# Redesigning a minibinder against a Maricaulis globin-sensor protein

The target, from a Maricaulis globin-sensor domain-containing protein: MNDEARSLQREFFRIDEDVIDRVQHLKSRLMKYAETALETVFDHLIGNPDVAHYFEITDNITYLRAGMLAHCDELFSARFDEHYYEATEGMGERHAKLEFPAHVYTAAYSNMFARIVELAMADRRSFKTDDITALSRITHYDIELSMGAFYRHIMDKRAALSSDAQKIRHLVD

The starting design, a 71-residue minibinder: MSDREPISFEQVDELVDMMARLSPESFERLLQVAGHVFIQAAMGAPSLITQEEFRATKALLDELLEEDRRR

The site is mostly helical. The binder's first helix lies along target residues H83 to L98, including the charged E86, R94 and K97. Its second helix meets the target's Y54 and I57, and its third covers a largely nonpolar patch around Y63, L64, G67 and M68.

All structures and outcomes here come from computer prediction, with nothing measured in the lab. Each candidate is compared with the baseline, the best design so far, from which it is made.

## M19->K + F27->L + E28->G

How does M19->K + F27->L + E28->G affect recognition of the target? Predicted recognition suffers badly.

In the baseline, binder F27 rests against target Y54, while M19 and E28 graze the target's L98 and H53. The candidate cannot be placed reliably on the target. A charge beside L98, a lost aromatic ring and a helix-loosening glycine are all plausible causes, but none is isolated.

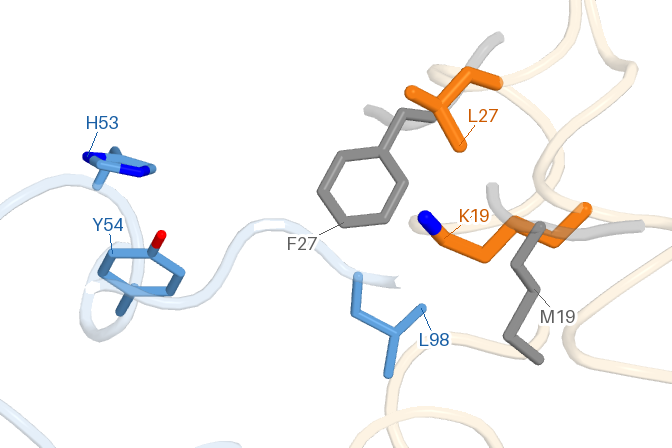
M19->K and F27->L near target H53, Y54 and L98, with old side chains in gray, new ones in orange and target residues in blue. Dashes in these pictures mark polar contacts in a single prediction; some don't hold up in repeat predictions, and the text doesn't count them.

## A41->E

What does A41->E do to binding? It impairs predicted binding.

The alanine, in the binder's third helix, only brushes target R94. Glutamate gains a backbone hydrogen bond to that arginine, though no salt bridge. These contacts do not explain the decline.

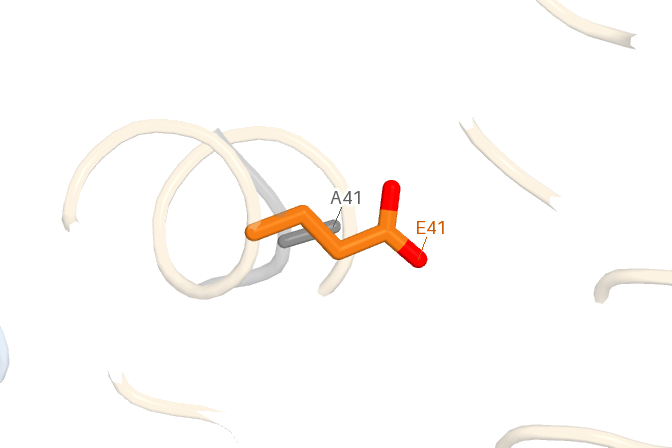
A41->E, with no target residue close enough to be drawn.

## F27->M + Q32->M

Does F27->M + Q32->M bring stronger binding? No, predicted binding roughly matches the baseline, which stays.

Both changes sit in the binder's second helix. M27 gives up the ring's contact with target Y54, and M32 keeps only a trace of glutamine's contact with target I57. Neither original contact appears essential here.

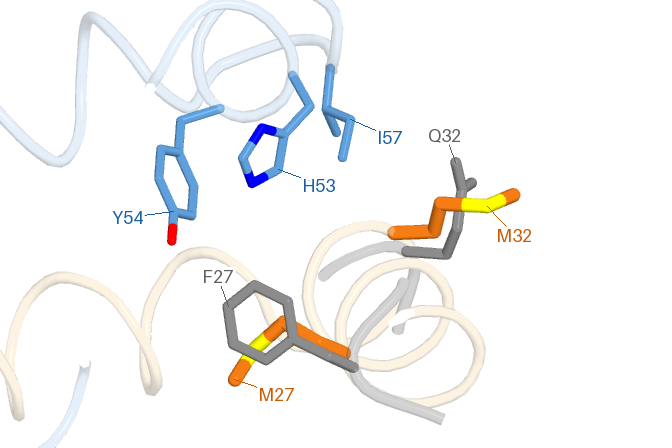
F27->M and Q32->M beside target H53, Y54 and I57.

## D17->L

Is D17->L an improvement? No, it is a predicted regression.

D17, in the binder's first helix, forms a salt bridge with target K97. Leucine has no charge to offer and hardly reaches the lysine, so the lost pairing is the likely cost.

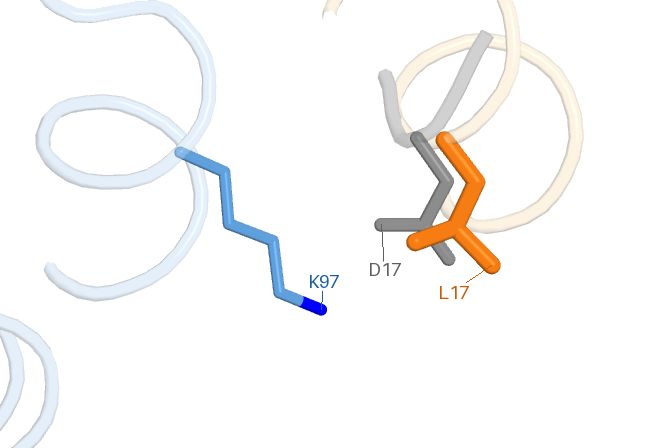
D17->L beside target K97.

## V12->L + G44->S

What happens to recognition with V12->L + G44->S? Predicted recognition improves, and this candidate becomes the baseline.

In the first helix, binder L12 leans on target R94 much as valine did. The larger difference is in the loop after the third helix, where glycine only skimmed target A87 and R94. Serine hydrogen-bonds to the A87 backbone and to R94, and touches target M91. Elsewhere, binder M19 and F38 gain contacts with target L98 and F100, although binder D13 comes near the like-charged target E86.

The serine's hydrogen bonds offer an explanation, but neither change is tested alone.

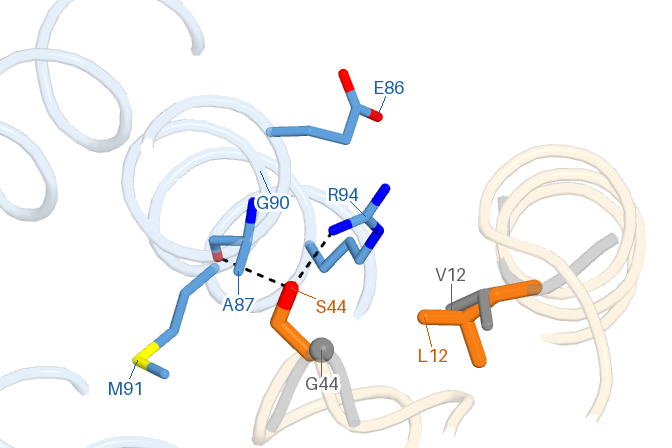
V12->L and G44->S among target E86, A87, G90, M91 and R94.

## I39->V + S47->D

What is the effect of I39->V + S47->D on binding? Essentially none is predicted, and neither change is kept.

In the binder's third helix, the smaller valine still reaches target N60, Y63 and L64. Loop residue S47 has no lasting target contact, and aspartate there only grazes target H83. The main contacts survive, which fits the outcome.

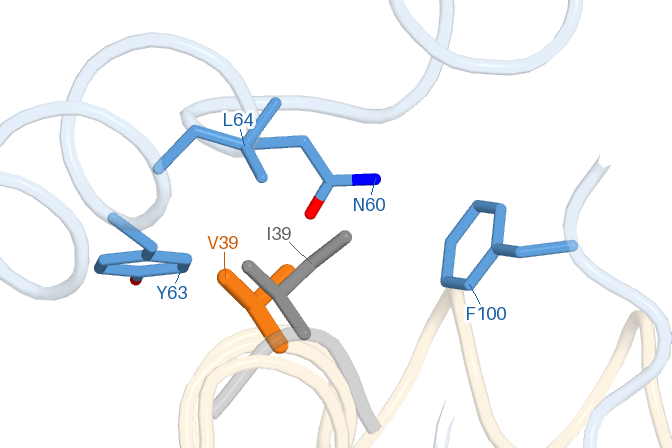
I39->V near target N60, Y63, L64 and F100.

## D13->E + H36->F + Q40->R

Does D13->E + H36->F + Q40->R strengthen binding? No, predicted binding weakens sharply.

In the baseline, first-helix D13 forms a salt bridge with target R94. In the third helix, H36 lies against target Y63 and Q40 hydrogen-bonds to that tyrosine's backbone. Disturbing these together may be too much, but the candidate has no trustworthy bound structure to show which matters.

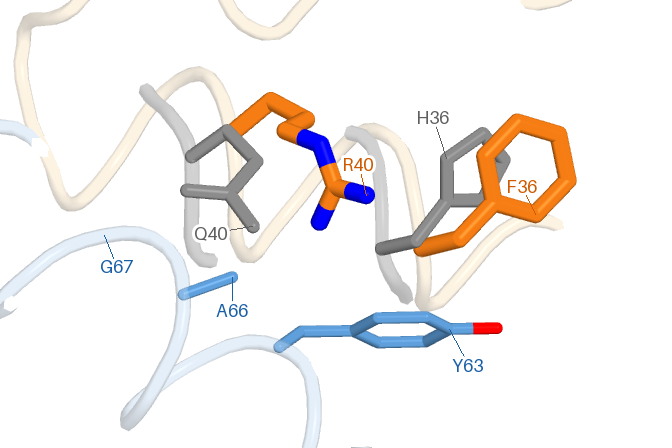
H36->F and Q40->R laid onto the earlier design's pose, near target Y63, A66 and G67.

## V16->S + F38->E + Q40->H

Does V16->S + F38->E + Q40->H improve on the baseline? No, it is a step back in predicted binding.

Binder V16 touches target R94, K97 and L98, whereas serine reaches only R94. In the third helix, binder F38 contacts target Y54, L98 and F100, whereas glutamate keeps only F100. H40 rests on target Y63 without glutamine's hydrogen bond. Polar side chains probably suit the greasy surface around L98 poorly, though the missing bond may also contribute.

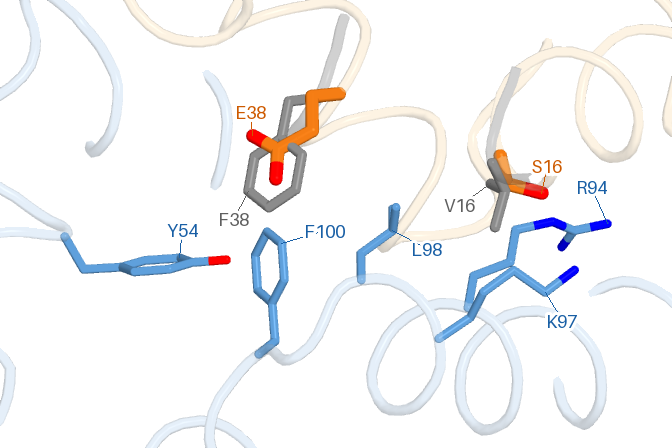
V16->S and F38->E with target Y54, R94, K97, L98 and F100.

## A42->L

How well does the binder recognise the target after A42->L? Far less well, according to the prediction.

A42, in the binder's third helix, makes a backbone hydrogen bond to target H95 and sits against target F100. With leucine, no dependable binding arrangement emerges. The larger side chain may be hard to accommodate among this baseline's surrounding residues.

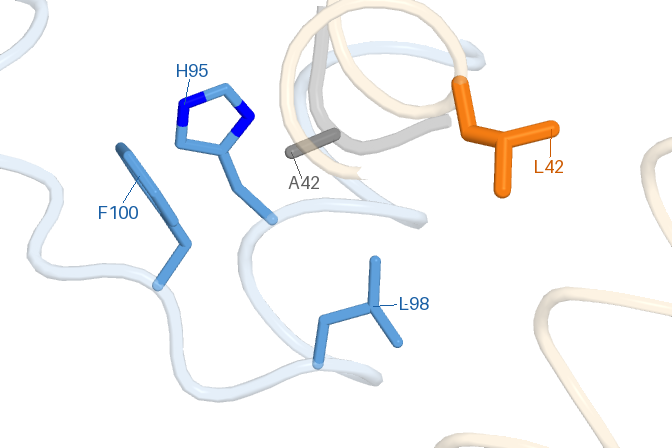
A42->L laid onto the earlier design's pose, near target H95, L98 and F100.

## I39->M

What does I39->M mean for binding? It improves predicted binding and is carried forward.

Methionine keeps isoleucine's contacts with target N60, Y63 and L64 and extends to Y54 and F55. Since the shorter valine made little difference alongside S47->D, the gain plausibly comes from a long, flexible chain reaching these aromatic rings. Binder Q32, M43 and S44 also gain contacts with target I57, M91 and A87 respectively, while M43 loses target Y105.

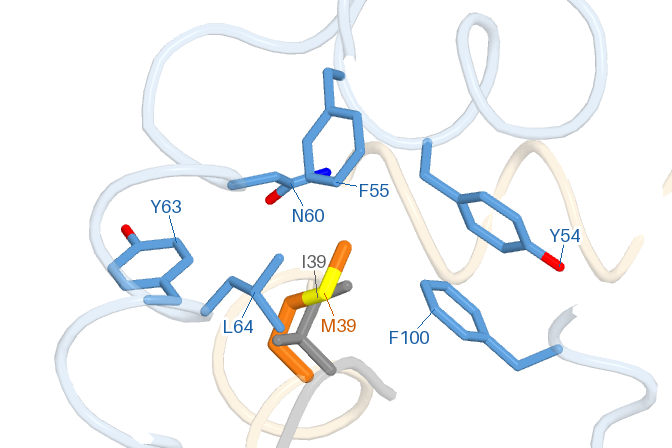
I39->M among target Y54, F55, N60, Y63, L64 and F100.

## L31->A + A34->H + A42->L

Does L31->A + A34->H + A42->L give stronger binding than the baseline? Yes, stronger binding is predicted, and all three changes are kept.

Binder L42 retains alanine's backbone hydrogen bond to target H95 and nestles against both H95 and F100. In the second helix, A31 still touches target Y54, while loop position 34 has no steady target contact before or after. Binder E28 gains hydrogen bonds to target H53 and Y54, and binder F27 picks up target L98 as F38 lets it go.

A42->L alone fared very poorly, so context matters. The smaller A31 may let the helices settle differently, but H34 or the inherited M39 could also be responsible.

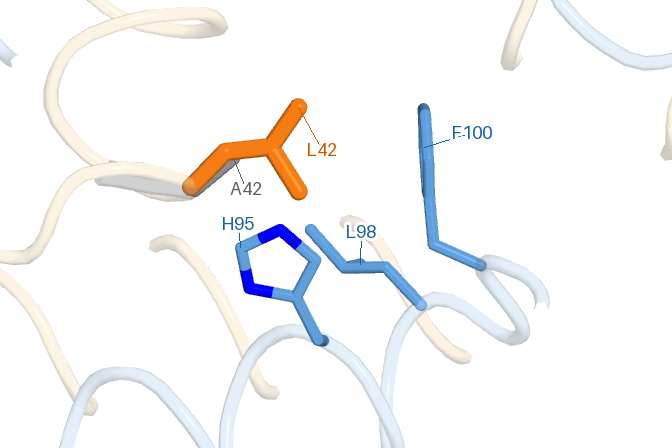
A42->L beside target H95, L98 and F100.

## Q40->F

Is Q40->F a step forward? No, predicted binding regresses.

Phenylalanine lies against target Y63 but cannot make glutamine's hydrogen bond to its backbone. Binder E28 also loses its bonds to target H53 and Y54, and F27 leaves target L98. New contacts from binder F38 to L98 and from S44 to the target's M91 backbone apparently do not compensate.

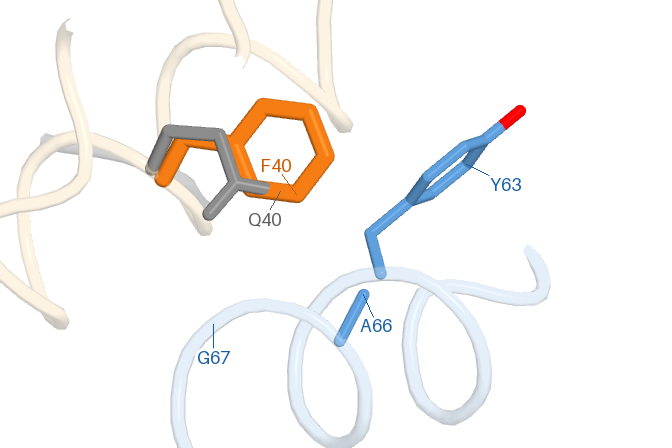
Q40->F near target Y63, A66 and G67.

## E28->R + Q32->R

How does recognition respond to E28->R + Q32->R? It looks essentially the same in the prediction, so the baseline stands.

Binder R28 touches target H53 but drops glutamate's hydrogen bonds to H53 and Y54. R32 meets target I57 as glutamine did. Binder F38 and L42 gain contact with target L98, while F38 loses target F100. The E28 bonds seem either dispensable or offset by this repacking.

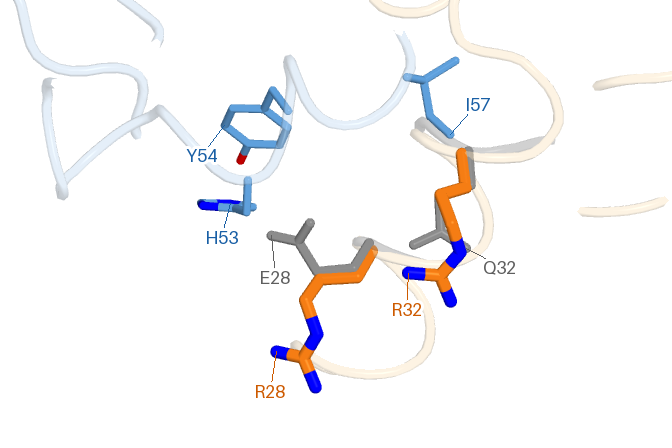
E28->R and Q32->R beside target H53, Y54 and I57.

## L12->Q + V16->Y + M43->A

What does L12->Q + V16->Y + M43->A do to binding? It severely impairs predicted binding.

Binder L12 and V16 cover the target's R94 to L98 stretch, and third-helix M43 fits among target L64, G67, M68 and M91. The candidate finds no convincing position on the target. Alanine could leave a hollow and tyrosine could crowd the first helix, but the three changes cannot be separated.

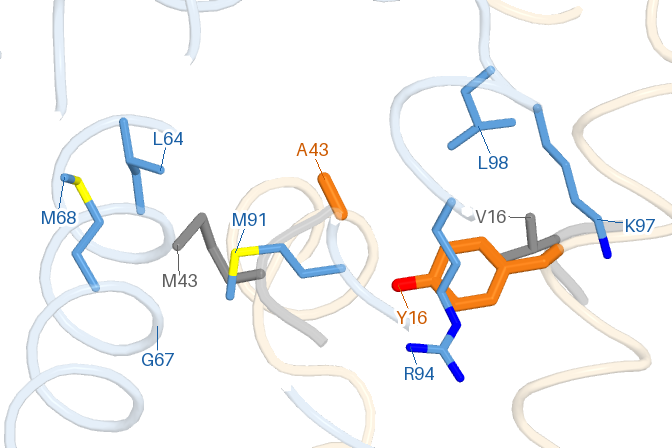
V16->Y and M43->A laid onto the earlier design's pose, with target L64, G67, M68, M91, R94, K97 and L98.

## Q32->R + Q40->F

Does Q32->R + Q40->F tighten binding? No, predicted binding weakens.

Binder R32 preserves the contact with target I57, while F40 again trades the hydrogen bond to target Y63 for simple packing. Binder E28's hydrogen bonds and F27's contact with target L98 disappear again too. The resemblance to Q40->F alone points to phenylalanine as the likely cause.

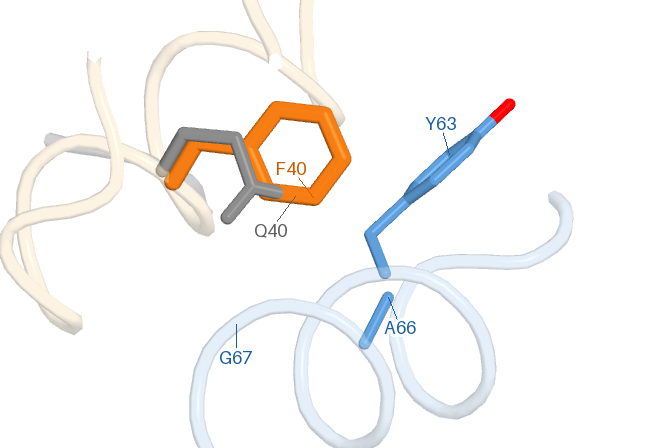
Q40->F beside target Y63, A66 and G67.

## V12->L + L31->A + A34->H + I39->M + A42->L + G44->S

The best design overall carries these six changes: MSDREPISFEQLDELVDMMARLSPESFERLAQVHGHVFMQALMSAPSLITQEEFRATKALLDELLEEDRRR

Its predicted binding is far better than the starting design's, and its interface is modelled with confidence.

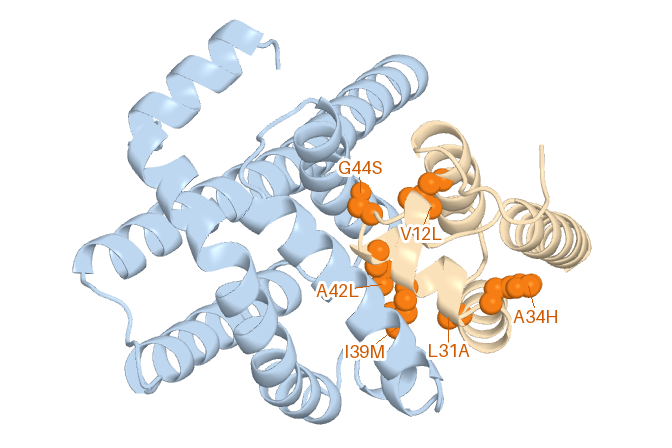
The final complex, with the target in pale blue, the binder in pale orange and side chains that differ from the start as orange spheres.

## What this target wants from a binder

The predictions favor a nonpolar core on the binder's third helix. Flexible M39 reaches target F55, Y63 and L64, M43 fills the space by target M68 and M91, and aromatic F38 meets target Y54 and F100. Leucine at binder position 42 suits target H95 and F100, but is favored only in the design that also has A31, H34 and M39.

Around that core, they favor well-placed polar groups: binder Q40 for the target's Y63 backbone, S44 (introduced with L12) for target A87 and R94, and acidic D13 and D17 for target R94 and K97. Nonpolar F9, L12 and V16 line the same target helix. Binder positions 27, 28 and 32 look more tolerant.

The predictions argue against replacing binder D17 or Q40 with a nonpolar side chain. Less directly, since the evidence comes from combined changes, they also discourage polar residues at 16 and 38 and a short side chain at 43.